A binder for this site on the MOSC domain-containing protein from Streptomycetaceae faces a mixed surface. Hydrophobic side chains lie among basic and acidic ones, many on loops, so the problem is to cover the greasy groups while accommodating the charges beside them.

Target: MAQAPPLHGPGRVTSLHLAARAGEPTFRVARARAVTGRGLEGDRNYWAGEGPRPRRRGTGRASGVCDVTLIEAEALEALAREHGITLAPAECRRNLVCRDIRLNPLVDQEFQIGTVILRGLKLSEPCARLEQLVRPGLIRGLLHRGGLRAEVVRGGTIRVGDRILPLPQDARQQAPPVPSLAREPSTQWRVG

Starting design, a 64-residue minibinder: GNREELLKRLAEDIEDYIHAAANAKNAGKELSDERDIAYFKRQNLREMERAADEIEEVIELLRQ

In silico complex, binder last:
Amino acid sequence: MAQAPPLHGPGRVTSLHLAARAGEPTFRVARARAVTGRGLEGDRNYWAGEGPRPRRRGTGRASGVCDVTLIEAEALEALAREHGITLAPAECRRNLVCRDIRLNPLVDQEFQIGTVILRGLKLSEPCARLEQLVRPGLIRGLLHRGGLRAEVVRGGTIRVGDRILPLPQDARQQAPPVPSLAREPSTQWRVG
Amino acid sequence: GNREELLKRLAEDIEDYIHAAANAKNAGKELSDERDIAYFKRQNLREMERAADEIEEVIELLRQ
Repeated sequence: MAQAPPLHGPGRVTSLHLAARAGEPTFRVARARAVTGRGLEGDRNYWAGEGPRPRRRGTGRASGVCDVTLIEAEALEALAREHGITLAPAECRRNLVCRDIRLNPLVDQEFQIGTVILRGLKLSEPCARLEQLVRPGLIRGLLHRGGLRAEVVRGGTIRVGDRILPLPQDARQQAPPVPSLAREPSTQWRVG
Repeated sequence: GNREELLKRLAEDIEDYIHAAANAKNAGKELSDERDIAYFKRQNLREMERAADEIEEVIELLRQ
């Protein structure tokens, strides 16, 4: 049985990865800017267009766009131990590798990484496409521990080493938000 | 402009559908536990439904 991380953390970011284009290898970075409603700057899922991403009436959003993906380092360790498959953090094709926190319970939950707030959307189960891009055996090896897809609720910079904490019982329900000041992130159509 | 973006969305939705269908079809080739096979198929069938809904919406927008 793989060693399970603590249910409630605190976890930490152990590595951070981006892929500039779909299908390209990921590369490691020390930090990445998370932008509310858009994802991680420089990542293939980042929505760089003007205004909000296209919305869908009555259903979910477009597949993958704006998502941030996470996986537990413990899942990668269990993959090696139980199935003899060693993946470097960059090979798993997730943006964040984290430790000391279980990700599956964070579906539909907000959680904090440094000053950034994410919300879990759904499990990122392994699939045939992941095996085609990386290696066979990953569906069997990572089922139920393939990670989490999340959206950025409050932006900021995520850094390797940042702590990861679940927000207690949906912080949005505990108090109404105070109206915020003007946003500080860079304007996407103007740089400089 | 808008039409080109809708066509890109349609292509992505079709790819999602095809990938999920392949995952569901091949579940028994990758997994041996009956409960895991059923779970993996169910997850991919839900993804097919999501993609099909998005395809229908994009087609409706293209007809406008």

All structures and binding outcomes here come from computation, and none is measured. Each design makes substitutions in the incumbent, the best binder so far.

## Design 1: Arg50Ala

Arg50, on binder helix 2, sits near the like charge of target Lys122. Arg50Ala likely leaves complex formation about the same and is not kept. Alanine grazes target Arg56 and Ala62, and binder Asp16 gains a salt bridge to target Arg129, with no evident net benefit.

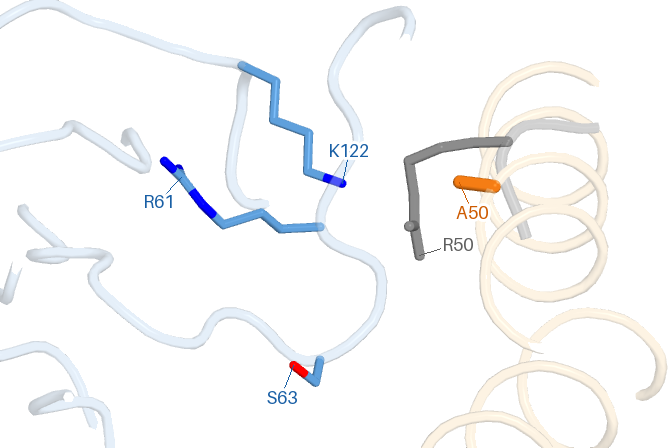
Arg50Ala, old side chain gray and new orange, with target Arg61, Ser63 and Lys122 in blue. Dashes in these pictures mark polar contacts in a single prediction; the description keeps to bonds found in a majority of the models.

## Design 2: Asp36Tyr/Glu57Asp

On helix 2, Asp36 rests against target Leu143 and hydrogen-bonds to His144, while Glu57 brushes target Arg56 and Thr59. Scoring the pair suggests poorer binding. No reliable pose emerges; losing the His144 bond may matter, but neither substitution is isolated.

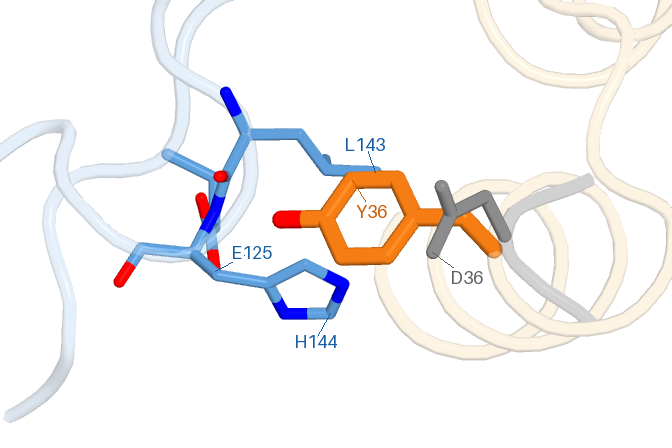
Asp36Tyr overlaid on the incumbent's pose, with target Glu125, Leu143 and His144.

## Design 3: Leu31Arg

Leu31, in the binder's connecting loop, nestles against target Ile139, Arg140 and Leu143. The Leu31Arg variant looks like a worse binder than the incumbent in the prediction. Its placement is uncertain, but a positive charge plausibly suits neither the hydrophobic pair nor Arg140.

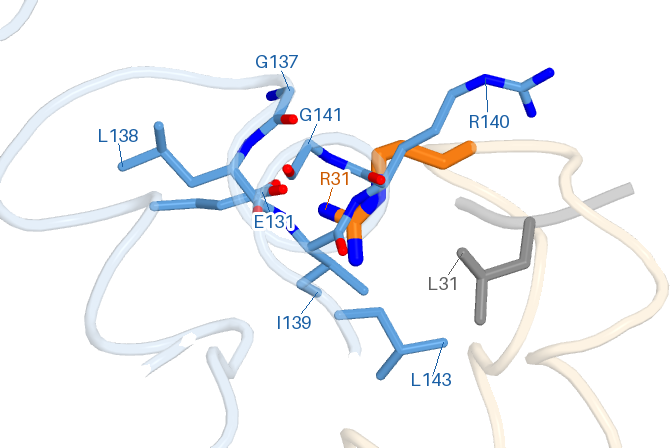
Leu31Arg overlaid on the incumbent's pose, with target Ile139, Arg140 and Leu143.

## Design 4: Asp36Gly/Glu54Leu

Asp36 meets target Leu143 and His144; Glu54, further along helix 2, leans on target Arg56. Binding-wise, this variant is predicted to be impaired. The complex is unresolved. Glycine removes a hydrogen-bonding side chain and may loosen the helix, though Glu54Leu could also contribute.

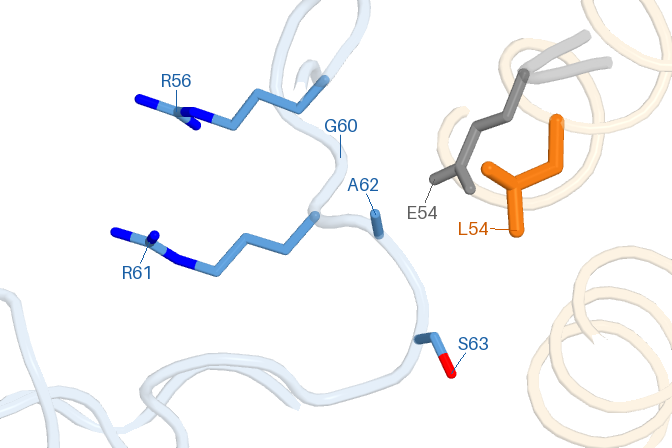
Glu54Leu with target Arg56, Arg61 and Ala62.

## Design 5: Arg9Leu/Asp36Phe

Arg9, on helix 1, just reaches target Pro54, and Asp36 bonds to target His144. Arg9Leu/Asp36Phe likely disfavors complex formation. No dependable structure results. Every replacement of Asp36 fares worse, hinting that its polar contact matters, but each comes with a second substitution.

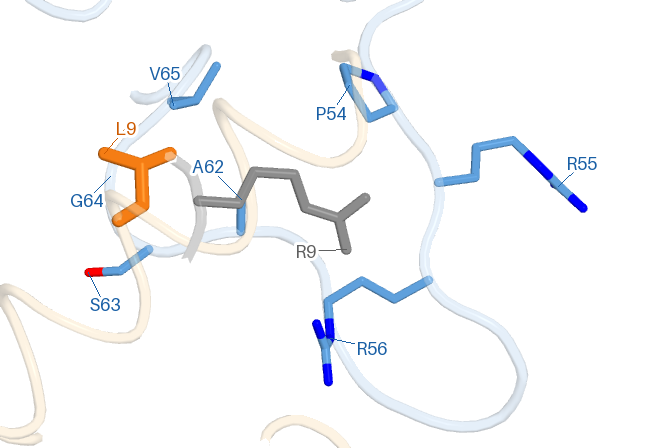
Arg9Leu overlaid on the incumbent's pose, with target Pro54, Arg55 and Arg56.

## Design 6: Leu31Lys

Lysine replaces the loop leucine that covers target Ile139, Arg140 and Leu143. Scoring Leu31Lys suggests poorer binding. The new contacts are uncertain; as with arginine, a charged tip seems a poor exchange for a branched hydrocarbon.

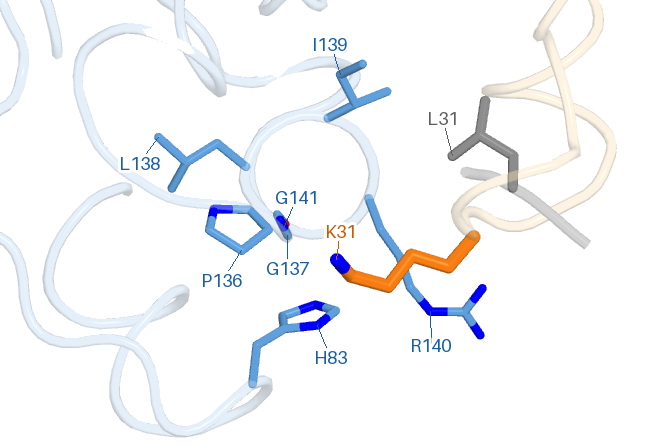
Leu31Lys overlaid on the incumbent's pose, with target Leu138, Ile139 and Arg140.

## Design 7: Arg9Gln/Leu31Gln

Arg9 skims target Pro54, and Leu31 lies on the target's Ile139 and Leu143 patch. The modelled variant looks like a worse binder than the incumbent. It has no trustworthy pose. Even neutral polarity may be unwelcome at position 31, although Arg9Gln confounds that reading.

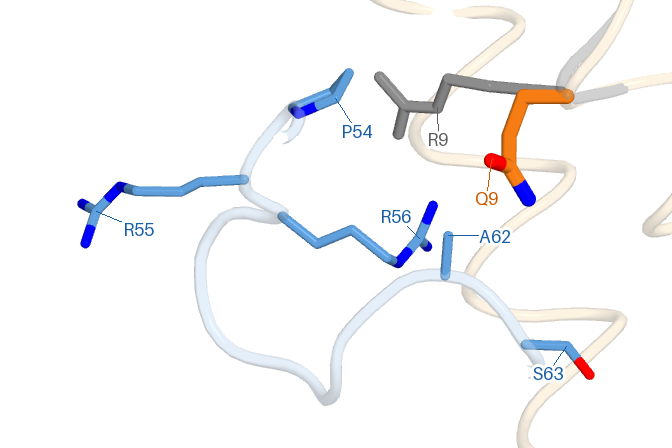
Arg9Gln overlaid on the incumbent's pose, with target Pro54, Arg55 and Arg56.

## Design 8: Leu31Glu/Glu57Tyr

Leu31 contacts target Ile139, Arg140 and Leu143, whereas Glu57 scarcely meets target Arg56 and Thr59. Predicted binding is impaired, so the start remains the incumbent. The geometry is unsettled. Burying a carboxylate could cost more than nearby Arg140 repays, but the tyrosine's share is unknown.

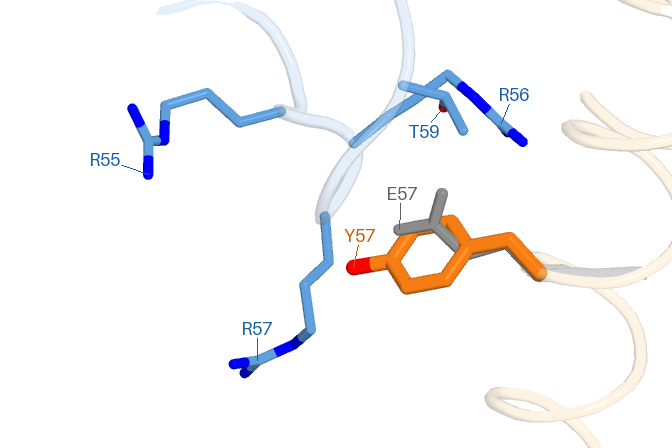
Glu57Tyr overlaid on the incumbent's pose, with target Arg56, Arg57 and Thr59.

## Design 9: Asn23Asp/Glu47Asp

Asn23, on helix 1, touches target Cys127 and hydrogen-bonds to the Ala128 backbone. Glu47, on helix 2, forms a salt bridge with target Lys122. The pair likely favors complex formation by a wide margin, and this design becomes the incumbent. The pose shifts: Asp23 retains the old contacts and adds packing against Ala128, while Asp47 preserves the bridge. A carboxylate may accept the backbone hydrogen bond better, and a shorter acid may suit the new pose, but the credit cannot be divided.

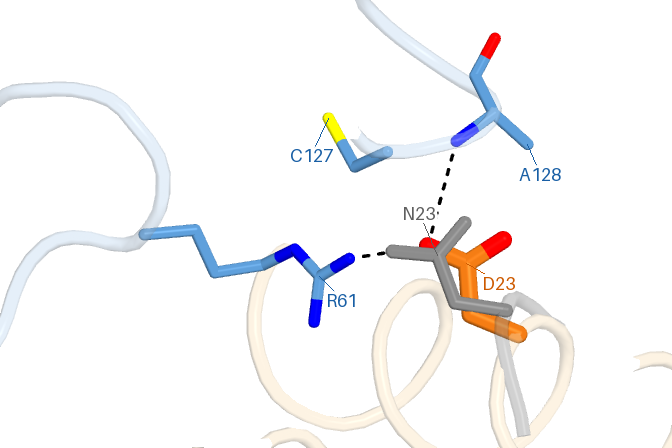
Asn23Asp with target Arg61, Cys127 and Ala128.

## Design 10: Arg50Pro

Arg50 still lies near target Lys122. Scoring Arg50Pro suggests far poorer binding. No credible pose is found. Since alanine is tolerated in design 1, the probable cause is proline disrupting helix 2.

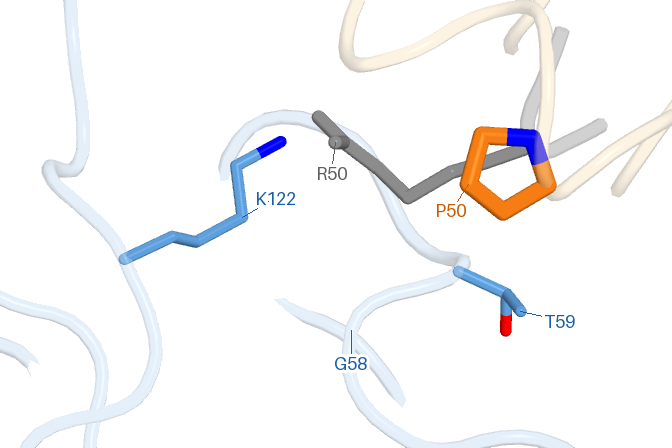
Arg50Pro overlaid on the incumbent's pose, with target Gly58, Thr59 and Lys122.

## Design 11: Ala38Glu

Ala38, on helix 2, makes no lasting target contact. The computed Ala38Glu variant looks like neither a better nor a worse binder, and the incumbent stays. Glutamate also finds no steady partner, consistent with a position outside the interface.

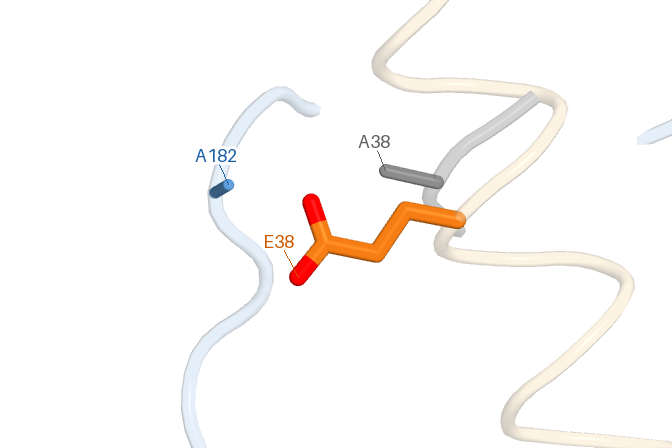
Ala38Glu with target Ala182.

## Design 12: Tyr39Leu

Tyr39, on helix 2, hydrogen-bonds to target Glu125 and lies against it, Leu143 and His144. Binding-wise, Tyr39Leu is predicted to be severely impaired. The variant cannot be placed reliably. Hydrophobicity alone apparently cannot replace the ring and its hydroxyl.

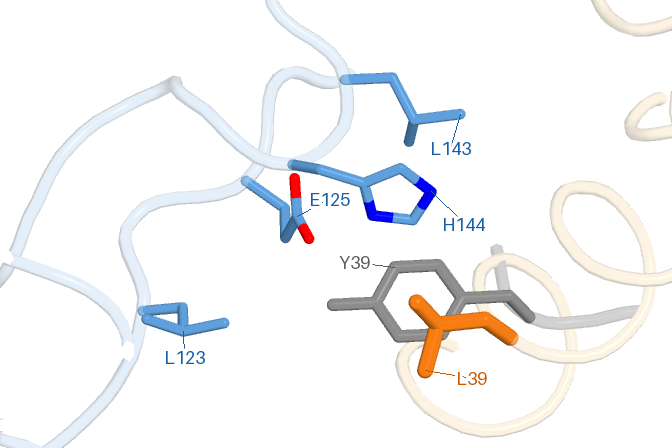
Tyr39Leu with target Glu125, Leu143 and His144.

## Design 13: Leu31Phe

Phenylalanine replaces the leucine on target Ile139, Arg140 and Leu143. Leu31Phe likely disfavors complex formation. The ring reaches the same residues, but the pose moves: binder Asp36 loses its bond to target His144, and binder Phe40 leaves target Leu143. Size and shape therefore seem to matter alongside hydrophobicity.

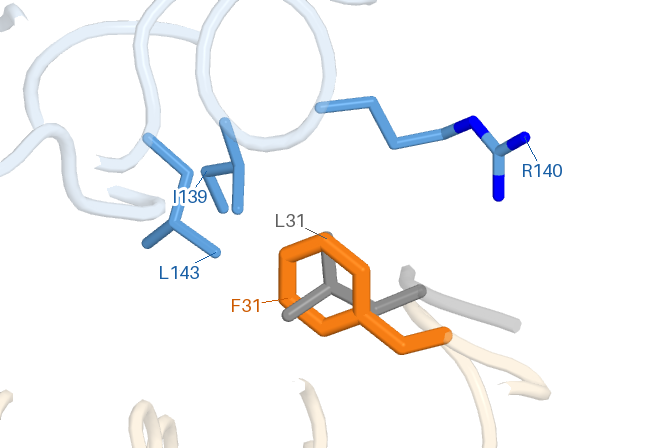
Leu31Phe with target Ile139, Arg140 and Leu143.

## Design 14: Ala20Thr/Asp23Asn

On helix 1, Ala20 has no steady target partner, while Asp23 engages target Cys127 and Ala128. Scoring the pair suggests much poorer binding. In a shifted pose, Thr20 stays unengaged and Asn23 keeps Ala128 but loses Cys127. Binder Arg46 approaches the like charge of target Lys122, and binder Glu54 meets target Arg61. This supports a role for the charge at 23, though threonine may share the blame.

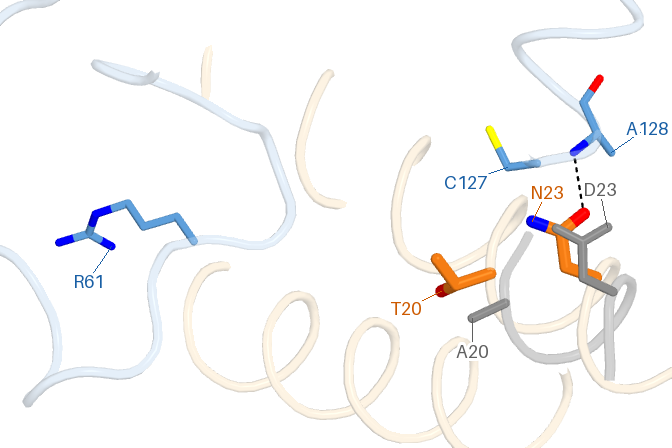
Asp23Asn and Ala20Thr with target Arg61, Cys127 and Ala128.

## Design 15: Asn44Asp

Asn44, on helix 2, has no persistent contact with the target. The modelled Asn44Asp variant looks like a far worse binder than the incumbent. The pose changes, yet aspartate is equally unengaged, so the contacts do not explain the loss.

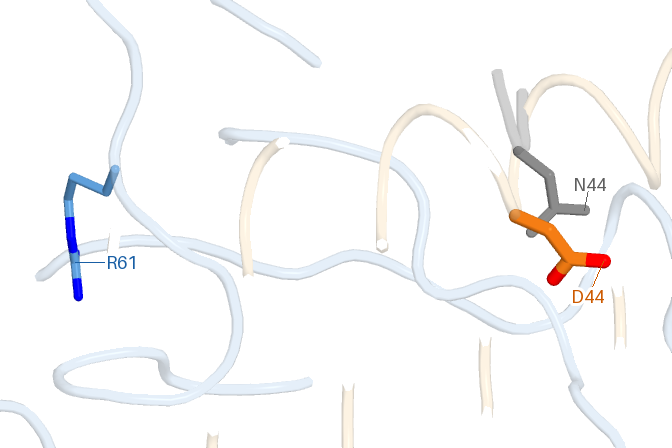
Asn44Asp with target Arg61.

## Design 16: Tyr39Arg

Arginine replaces the tyrosine that spans target Glu125, Leu143 and His144. Binding is expected to be greatly impaired. No convincing pose appears. Arginine could in principle pair with Glu125 but, like leucine, presumably cannot reproduce the fit of the phenol ring.

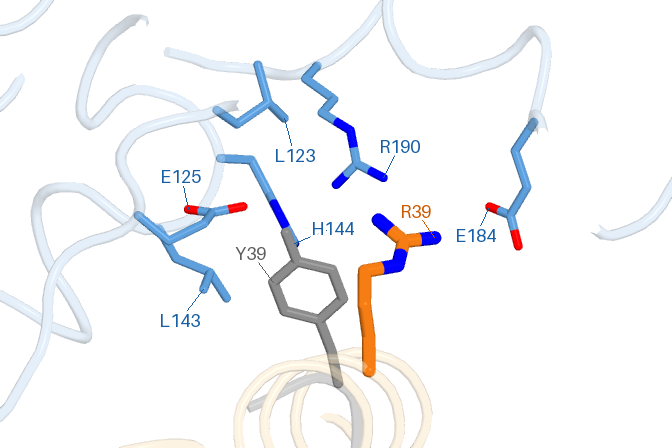
Tyr39Arg with target Glu125, Leu143 and His144.

## Design 17: Asp13Asn

Asp13, on helix 1, holds no stable target contact. Asp13Asn likely leaves complex formation essentially unaffected and is not carried forward. Asparagine only brushes target Ala62, suggesting that this charge matters little.

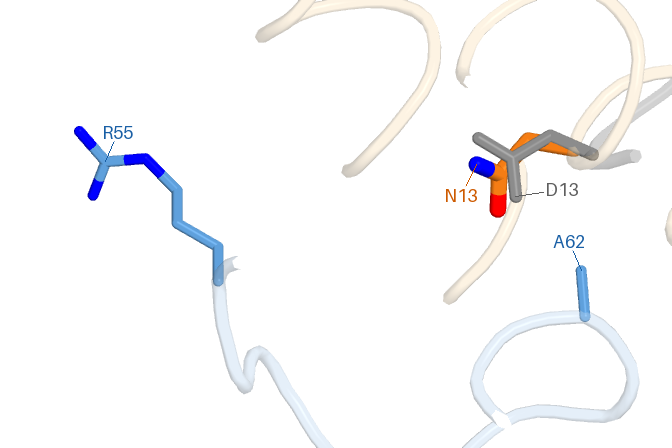
Asp13Asn with target Arg55 and Ala62.

## Design 18: Glu30Tyr

Glu30, on helix 1, rests on target Ile139 near the like charge of target Glu131. Scoring Glu30Tyr suggests better binding, and it is kept. Tyr30 lies against target Ala128, Glu131 and Ile139, and its backbone hydrogen-bonds to target Arg140. Reduced repulsion and broader packing probably outweigh the contacts lost between binder Asp23 and target Cys127, and between binder Phe40 and target Leu143.

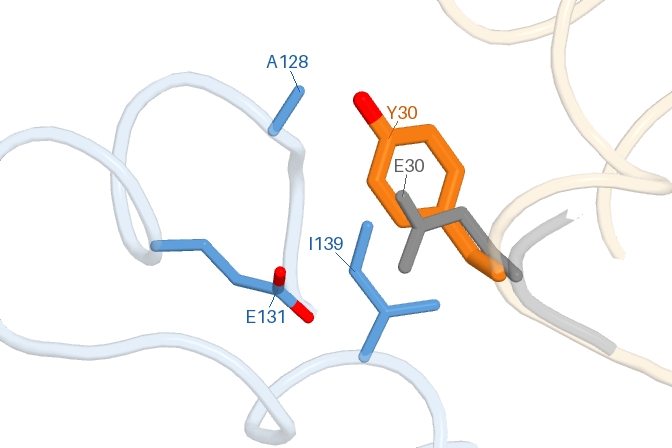
Glu30Tyr with target Ala128, Glu131 and Ile139.

## What the target wants

The best design carries Asn23Asp/Glu30Tyr/Glu47Asp. It is predicted to bind far better than the start, with a confidently modelled interface.

Final sequence: GNREELLKRLAEDIEDYIHAAADAKNAGKYLSDERDIAYFKRQNLRDMERAADEIEEVIELLRQ

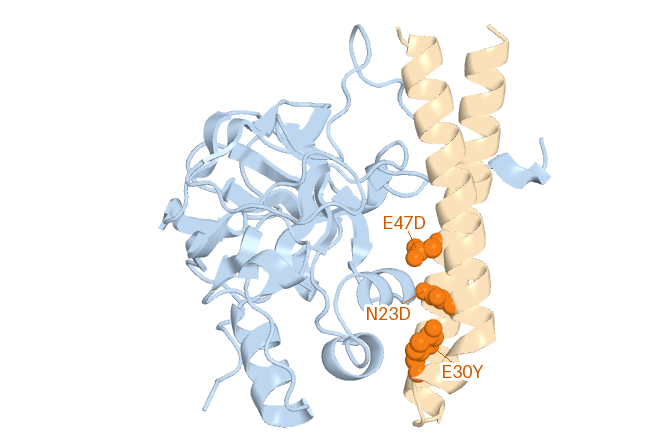
The final complex, target pale blue and binder pale orange, with side chains that differ from the start as orange spheres.

The predictions favor leucine at binder position 31 on target Ile139 and Leu143, with binder Tyr30 and Phe40 also covering Ile139. Around this patch they favor precise polar partners: Tyr39 for target Glu125, Asp23 for the target Ala128 backbone, Asp36 for target His144 and Asp47 for target Lys122. Support for these aspartates comes only from paired substitutions, and Phe40 is never varied.

They disfavor charged or bulkier residues at binder position 31, loss of the phenol at 39 and proline within helix 2, and they prefer tyrosine to an acid beside target Glu131. Nor do they reward negative charge in general: an added acid makes little difference at binder position 38 and is strongly disfavored at 44.